# Fitting a nanobody to the Obg domain of Mesomycoplasma hyopneumoniae

The target was the Obg domain of the GTPase Obg from Mesomycoplasma hyopneumoniae. The site ran from a short helical stretch across neighbouring strands and their adjoining loops. Every structure and outcome below came from computation, and no affinity was measured.

Target sequence: MRFVDYVSIEVVAGKGGDGIISFRREAHVDKGGPDGGDGGWGGSIYFVGDSGMNTLLPFYQTKKIFGYNGENGRPKRQTGANGKDIFIKVPLGTQVFLKKSLICDIILEKKYLIAKGGRGGLGNFHFRNSKNKAPRISENGELGQNFYLDLQLKVM

Starting nanobody: QVQLQESGGGLVQAGGSLRLSCTTSGRIFNNYMISWFRQAPGEEREFVGAIILIADQTDYADSVKGRFTISRDNAKNTFYLQMNSLKTEDTAVYYCAALEGPPSRNANYADYWGQGTQVTVSS

Modelled complex:
């Protein structure tokens, strides 16, 4: 049995989904108004303190952890689904460092946000106004947070 | 390389249960997503469920929530799909897949596939 008390990992929270450019298709109408839906939020990555866990061994050869991306928007003003959050168990007493700075000390059996997912982009429906009733623009989703972390388990 | 092999398919009556296995060979790291998909004749592959290994976290399609459960046995390098309360609509070839990268329900992102196992649910 191996005991691992230190690892380096990269966490990449999910990208927000893109908003889309779409227009209603109606009988006897040459051009319908905008109906592009918004993208969903990217999923976040959490650590959860776990009293039953006493080693960082699960992370030993895990180089990179990804969150779920949010889904793109769809026609008919349908918002894309949010990416699911991911909850990763770590031992109680795990310290999380970003560039040698302690950003989180996992001392309780609760969730700790590590990397936030990106915001979904707006579909073309949101850009309609009196001067542009059929806009051909939309907003891309935002990247999620991306961190290179050092995890240090304090043994007592 | 990762290789996947499904087993445990067969004929079962509606309302019954069946457990599929996906045995892996090659190196599976904790940053993988292991997924189950299914495909009925003439249809596209449909996401059934998945497990995110580093988080031990499962994700299920709405059509199977509450009826299907994914689990694993690390000592045997095997993932299971327990299927309860089976319906005739569950009839399909079931595939195990592995994805190294951002988790996704989209079959097009899977890196590795098994050969599939037939599940037939009779009324």
């Amino acid at each position: 049995m191996r005991f691992v008390d230190y690892v380096s990992i990269e966490v990449v929270a999910g990208k927000g989904g893109d908003g889309i450019i779409s227009f209603r298709r109606e009988a006897h109408v040459d051009k319908g108004g905008p109906d592009g839906g918004d993208g969903g939020w990217g999923g976040s990555i959490y650590f959860v303190g776990d009293s039953g866990m006493n080693t960082l061994l699960p992370f030993y050869q895990t180089k990179k952890i990804f969150g779920y991306n949010g889904e793109n928007g769809r026609p008919k003003r349908q918002t894309g689904a949010n990416g699911k959050d991911i909850f990763i168990k770590v031992p109680l007493g795990t310290q999380v460092f970003l560039k040698k700075s302690l950003i989180c000390d996992i001392i309780l059996e609760k969730k700790y946000l590590i990397a936030k997912g990106g915001r979904g982009g707006l579909g073309n429906f949101h850009f309609r106004n009196s001067k542009n009733k059929a806009p051909r623009i939309s907003e891309n989703g935002e990247l999620g947070q991306n961190f290179y972390l050092d995890l240090q388990l304090k043994v007592m | 390389q990762v290789q996947l092999q499904e087993s445990g398919g067969g004929l079962v009556q509606a309302g019954g249960s069946l457990r599929l296995s996906c045995t892996t060979s090659g190196r599976i790291f904790n940053n993988y997503m292991i997924s189950w998909f299914r495909q009925a004749p003439g249809e596209e592959r449909e996401f059934v469920g998945a497990i995110i290994l580093i988080a031990d976290q499962t994700d299920y399609a709405d059509s199977v929530k509450g009826r299907f459960t994914i689990s694993r046995d690390n000592a045997k390098n095997t993932f299971y799909l327990q299927m309860n309360s089976l319906k005739t609509e569950d009839t399909a070839v079931y595939y195990c897949a592995a994805l190294e990268g951002p988790p996704s329900r989209n079959a097009n992102y899977a890196d590795y596939w098994g050969q599939g196992t037939q599940v037939t649910v009779s009324s």

Numbering is sequential along each chain rather than by an antibody scheme. In the starting model, CDR1 lay along target residues 58 to 64, CDR2 reached from target Phe59 to the Lys84–Ile88 stretch, and CDR3 sat over target Phe66, Gly67 and Tyr68. A script made each design from the best one so far, the incumbent, and mutations carried forward only when a design replaced it.

## CDR1 and the flanks of CDR2

Design 1 made N31D and M33L in CDR1. So here's the deal with this variant: it was predicted to bind about as well as the start. Binder Asn31 had rested on target Thr62 and hydrogen-bonded to the backbone of target Lys64, whereas Asp31 only grazed them. Leu33, like the methionine, just brushed target Tyr68. The tie suggested that this hydrogen bond was dispensable.

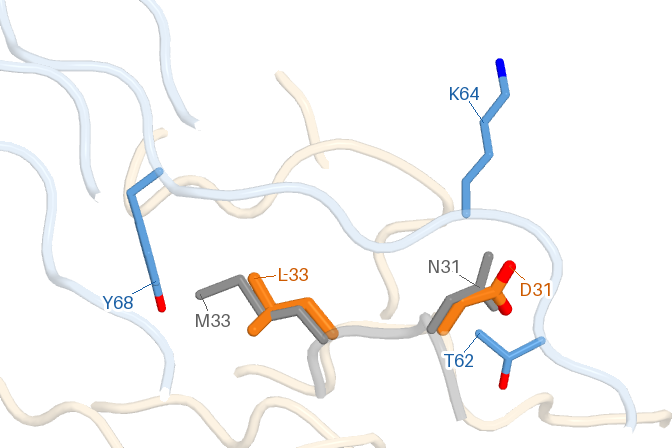
N31D and M33L, with old side chains in gray, new ones in orange, and target Thr62, Lys64 and Tyr68 in blue. These views use one predicted model apiece and draw its polar contacts as dashes; some don't hold up in repeat predictions, and the text doesn't count them.

Design 2 set A55S and P102N against the incumbent, and the predicted advantage went to the incumbent. In CDR2, Ser55 lost the alanine's contact with target Ile88. In CDR3, Asn102 stayed on target Phe66, reached target Asn69 and hydrogen-bonded to the backbone of target Gly67. Those additions may not have paid for giving up a nonpolar contact and proline's rigidity.

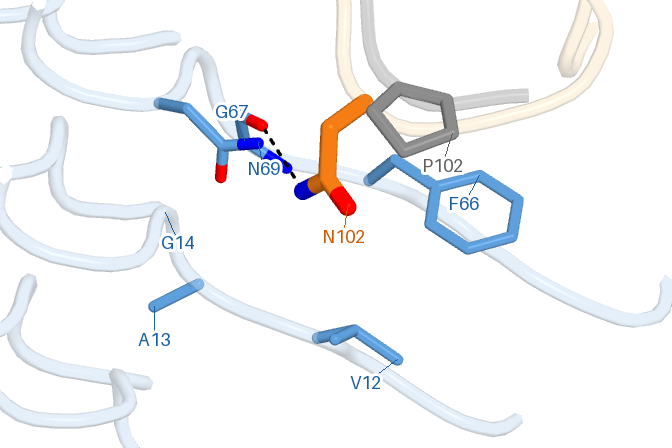
P102N beside target Phe66, Gly67 and Asn69.

With T58P in CDR2 and A110L in CDR3, design 3's modelled engagement with the target likely held steady. Neither position made a lasting target contact before or after, which fitted the lack of an effect.

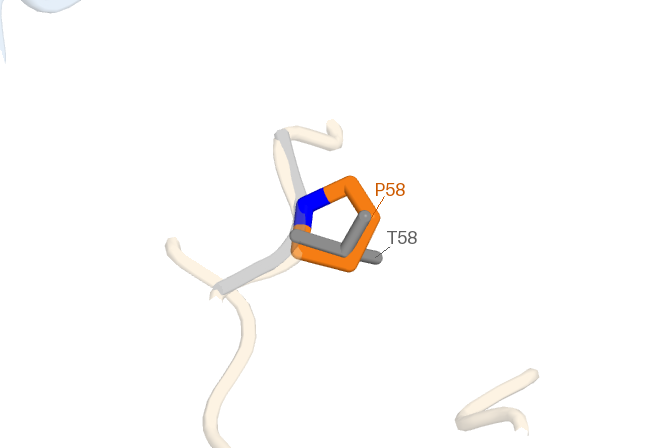
T58P, with no target residue near enough to be drawn.

## The CDR3 tip and CDR1

Design 4 combined N30V, G101W and P103Y. Here's how it went: predicted binding was far worse. In the incumbent, Asn30 hydrogen-bonded to the backbone of target Pro58, Gly101 skimmed target Phe66, and Pro103 lay across target Phe66, Gly67 and Tyr68. The variant could not be placed reliably, so its contacts were unknown. Valine has no side-chain hydrogen-bonding group, and the large aromatics may have disrupted a compact glycine-proline turn.

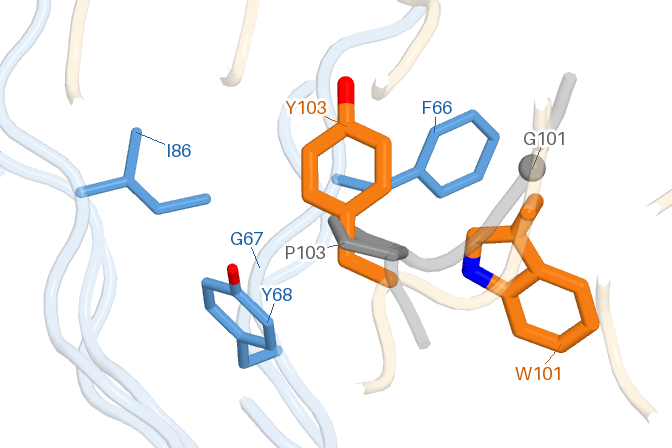
P103Y and G101W with target Phe66, Gly67, Tyr68 and Ile86.

Design 5 put N31K, Q57V and P103F up against the incumbent, which kept the advantage in computed binding. Phe103 retained the proline's partners, reached target Ile86 and made backbone hydrogen bonds with target Gly67 and Asn69. However, Val57 lost the glutamine's hydrogen bonds to the backbone of target Asp85 and Phe87, and Lys31 hardly met target Thr62 or Lys64. Binder Asp59 also lost its salt bridge to target Lys84, and binder Asn30 its bond to target Pro58. The polar losses plausibly outweighed the gains at CDR3.

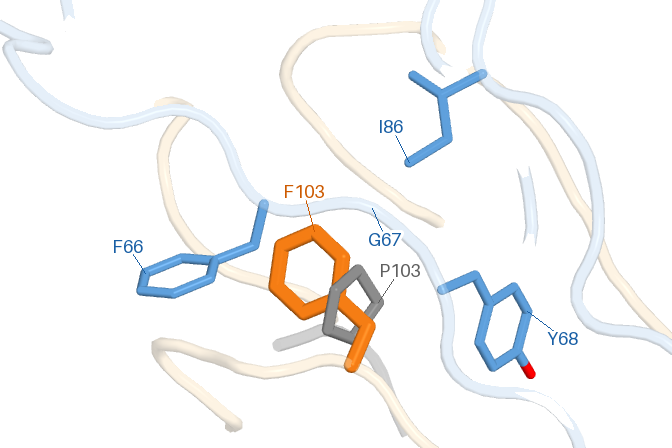
P103F next to target Phe66, Gly67, Tyr68 and Ile86.

With N30G, P102N and Y109N, design 6's modelled engagement likely faded. Gly30 made a backbone hydrogen bond to target Thr62 in place of the asparagine's bond to target Pro58. Asn102 hydrogen-bonded to target Gly67 and Asn69, while position 109 stayed off the interface. Elsewhere, binder Asn31 lost its bond to target Lys64 and binder Ile54 shifted from target Ile88 to Thr62. Both P102N designs had added hydrogen bonds there and still fallen behind, hinting that proline's shape mattered more, though neither tested it alone.

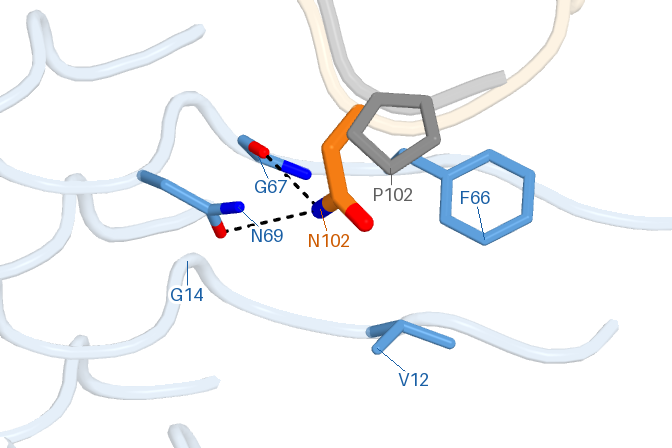
P102N with target Phe66, Gly67 and Asn69, plus nearby Val12 and Gly14.

Design 7 made N31G and E100S. The deal with this one: it was predicted to bind far better, and it became the incumbent. The contacts did not explain why. Gly31 gave up the asparagine's packing on target Thr62 and its bond to target Lys64, and Ser100 only brushed target Phe66 where the glutamate had no stable contact. Glycine may have allowed CDR1 a more comfortable backbone shape, or removing a charge near the aromatic target residue may have helped.

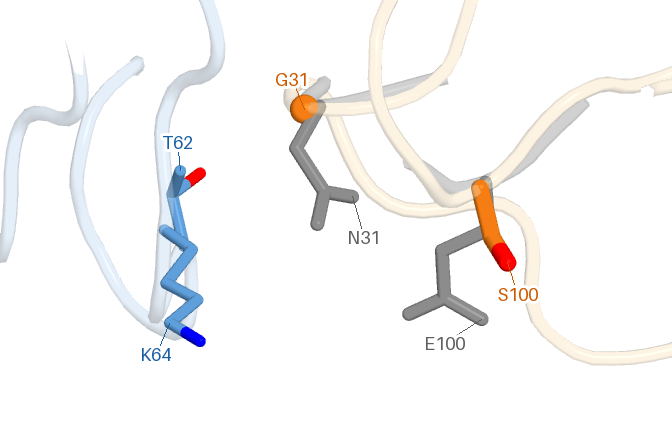
N31G and E100S, shown with target Thr62 and Lys64.

## The rim of the interface

Design 8 matched N106K, Y109D and A110M against the new incumbent, and predicted binding was a tie. These CDR3 positions remained clear of the target, probably explaining why the charge changes were tolerated. Binder Phe29 settled onto target Gln61, while binder Ile52 eased away from target Tyr68 and Ile86.

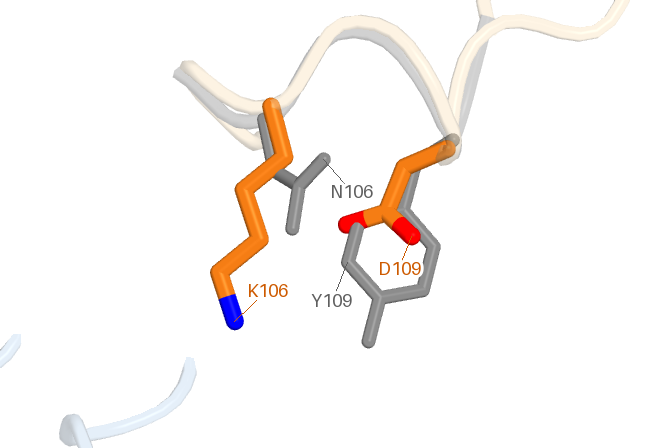
N106K and Y109D, with no target residue close enough to show.

With F29P, M33Q, A107P and N108R, design 9's modelled engagement likely stayed level. Phe29 and Met33 had only skimmed target Gln61 and Tyr68, respectively, and their replacements lost even that. Positions 107 and 108 had no lasting contact in either model. Binder Ile52 came off target Ile86 and binder Ile54 off target Pro58, with no evident net cost.

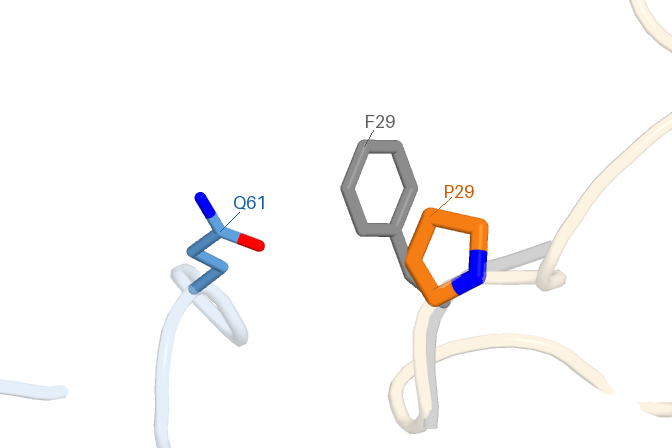
F29P near target Gln61.

Design 10 carried I52V, L99N, Y109D and A110M. Here's the upshot: it was expected to bind about the same. The shorter Val52 kept its contact with target Tyr68 but no longer reached target Ile86, and the mutated CDR3 positions stayed away from the site. Binder Phe29 picked up target Gln61, and binder Pro102 picked up target Asn69. A smaller branched side chain seemed sufficient at 52.

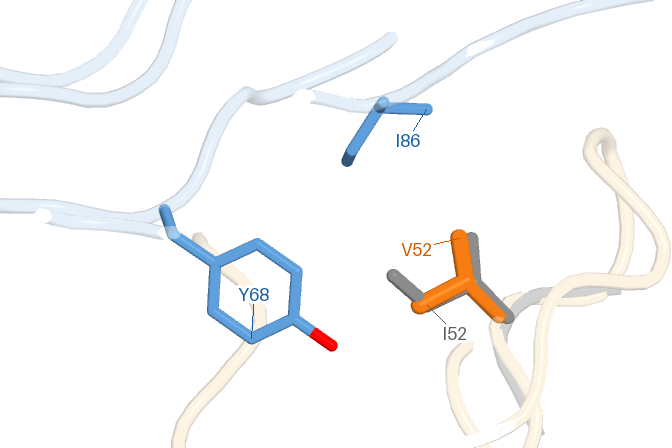
I52V beside target Tyr68 and Ile86.

Design 11 pitted G31N, M33S, T58P and A107S against the incumbent, and the incumbent had a large predicted advantage. The restored Asn31 pressed against target Thr62 and Lys64 and regained its hydrogen bond. Ser33 and Ser107 made no lasting contact, while Pro58 grazed target Lys84. Binder Asp59 gained packing on target Tyr68, but binder Lys65 came near the like-charged target Lys84.

T58P and other substitutions at 33 and 107 had been tolerated earlier, so suspicion fell on losing Gly31, although this design did not isolate it. Asp31 had also shed the hydrogen bond without any gain, so the benefit may have come from glycine's backbone freedom.

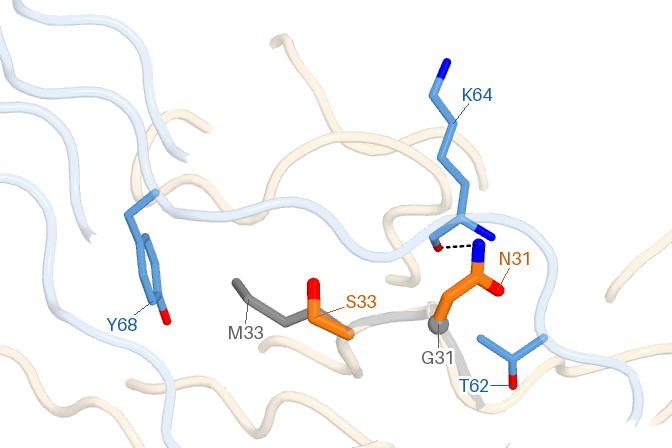
G31N and M33S with target Thr62, Lys64 and Tyr68.

## The strand face and the loops around it

With I52W and D59W in CDR2, design 12's modelled engagement likely fell sharply. Ile52 had sat against target Tyr68 and Ile86, and Asp59 had formed the salt bridge with target Lys84. No trustworthy pose emerged for the variant. Tryptophan cannot replace that charge pairing, and its bulk may not have fitted at either position.

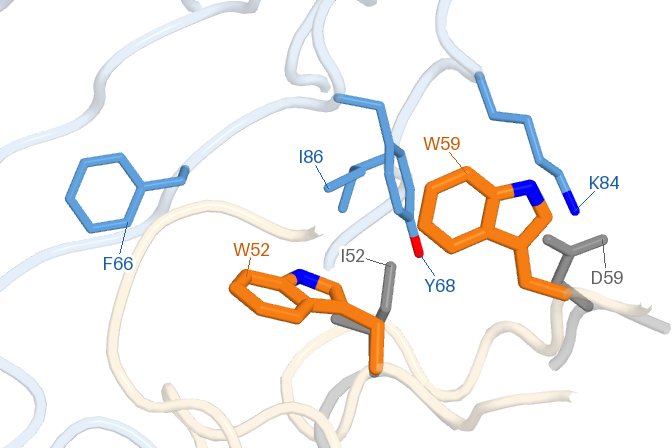
I52W and D59W with target Phe66, Tyr68, Lys84 and Ile86.

Design 13 made D59W, P102M and P103I. Here's where that landed: predicted binding was far worse. The mutations removed the partner of target Lys84 and both prolines lying on target Phe66, and the resulting placement was too uncertain to interpret. Methionine and isoleucine are nonpolar, but they do not constrain a loop as proline does, so lost shape may have compounded lost charge.

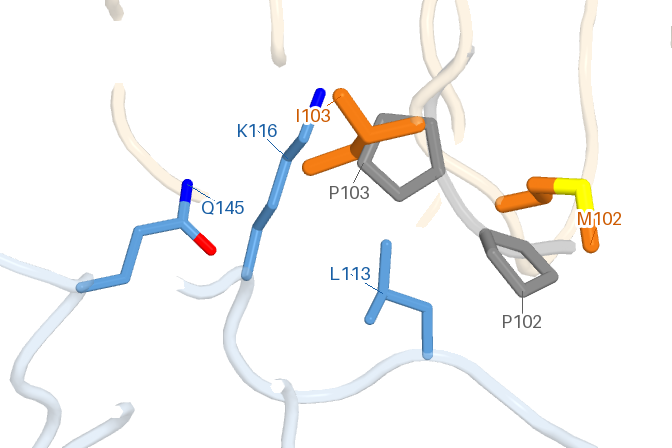
P103I and P102M, with the old binder laid onto the new pose near target Leu113, Lys116 and Gln145.

Design 14 set M33F, I52W, I54Y and P102I against the incumbent, which led by a wide margin in computed binding. Ile54 had nestled among target Pro58, Phe59, Ile65 and Ile88, a nonpolar patch suited to a branched aliphatic side chain. Ile52 and, faintly, Met33 had touched target Tyr68, and Pro102 had rested on target Phe66. The variant had no dependable pose. Crowding by the new aromatics was a reasonable guess, but no single mutation could be blamed.

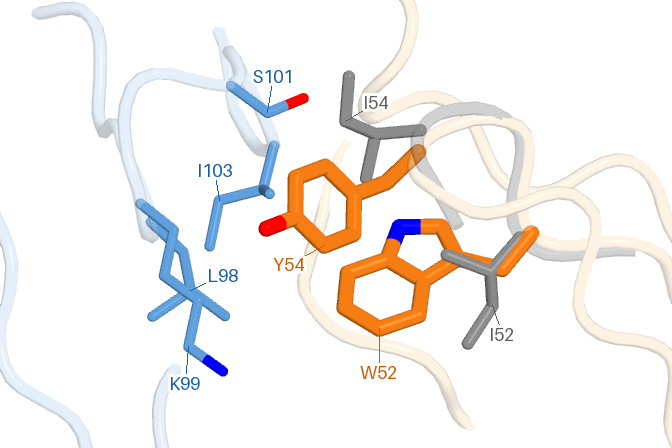
I54Y and I52W, with the old binder laid onto the new pose near target Leu98, Lys99, Ser101 and Ile103.

With M33Q, I52V and L99N, design 15's modelled engagement likely strengthened slightly, and it became the incumbent. Gln33 still brushed target Tyr68, Val52 held target Tyr68 while releasing Ile86, and Asn99 stayed off the target. Binder Phe29 gained packing on target Gln61. These contacts offered little explanation, and each mutation had already appeared in a tied design.

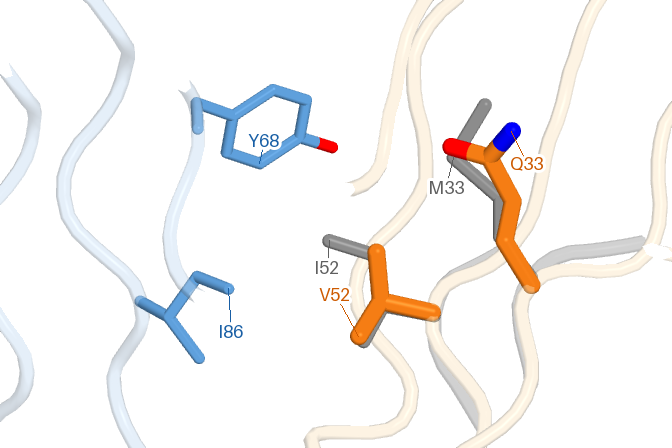
I52V and M33Q beside target Tyr68 and Ile86.

Design 16 combined F29Y, A55M and P103W. The deal here was far worse predicted binding. Phe29 had leaned on target Gln61, Ala55 had skimmed target Ile86, Phe87 and Ile88, and Pro103 had covered target Phe66 through Tyr68. Every replacement was larger, and the variant found no convincing placement. All the designs that replaced Pro103 had lost ground, suggesting that its compact ring suited this surface, though other mutations always came along.

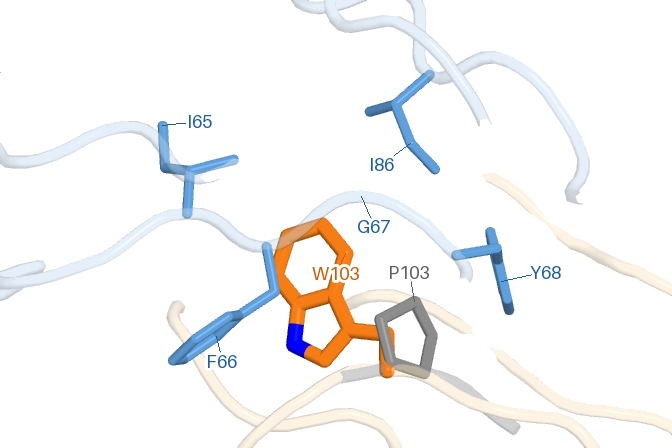
P103W with target Ile65, Phe66, Gly67, Tyr68 and Ile86.

Design 17 matched F29P, N108R, Y109D and A110M against the incumbent, and a slight predicted advantage went to the variant, which took its place. Pro29 gave up the phenylalanine's contact with target Gln61, and Asp109 lost the tyrosine's faint touch on target Asn69. Positions 108 and 110 remained clear of the target. Nothing in these contacts accounted for the small gain.

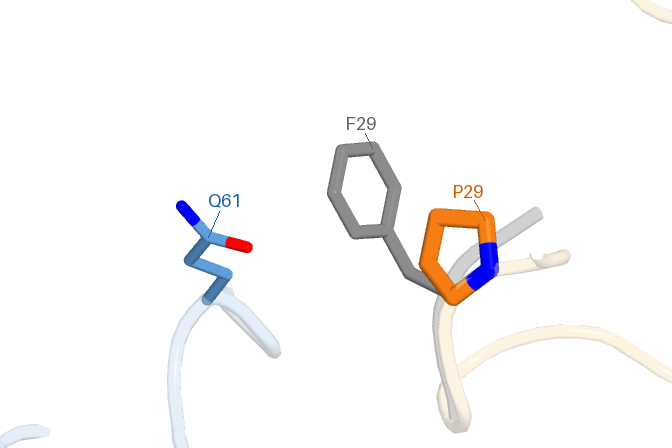
F29P, shown with target Gln61.

## The whole interface

Design 17 was the overall best, with a confidently modelled interface and far better predicted binding than the start. It carried N31G and E100S from design 7, M33Q, I52V and L99N from design 15, and its own F29P, N108R, Y109D and A110M.

Final nanobody: QVQLQESGGGLVQAGGSLRLSCTTSGRIPNGYQISWFRQAPGEEREFVGAIVLIADQTDYADSVKGRFTISRDNAKNTFYLQMNSLKTEDTAVYYCAANSGPPSRNARDMDYWGQGTQVTVSS

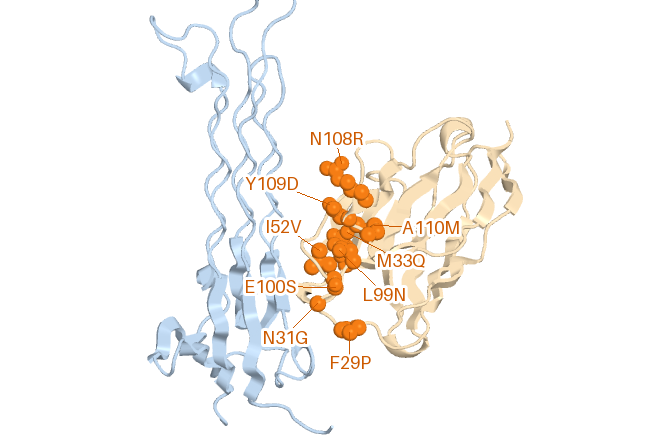
The final complex, with the target in pale blue, the binder in pale orange and side chains that differ from the start as orange spheres.

The predictions favored compact nonpolar side chains at the centre of the interface. Binder Ile54 sat among target Pro58, Phe59, Ile65 and Ile88, valine or isoleucine at 52 met target Tyr68, and binder Pro102 and Pro103 covered target Phe66 through Asn69. Around these, they favored keeping the polar partners: the amide of binder Asn30 for the backbone of target Pro58, that of binder Gln57 for the backbone of target Asp85 and Phe87, and the acidic binder Asp59 for target Lys84. Binder Arg105 remained near that same lysine, a possible repulsion that no mutation at 105 tested.

The largest predicted gain came with glycine at 31 and serine at 100 together, although both hardly touched the target. Binder positions 29, 33, 99 and 106 to 110 tolerated varied chemistry. The predictions argued against combinations that put bulky aromatics at 52, 54 or 59, removed the polar partners, or replaced the prolines at 102 and 103, even when the replacement added hydrogen bonds.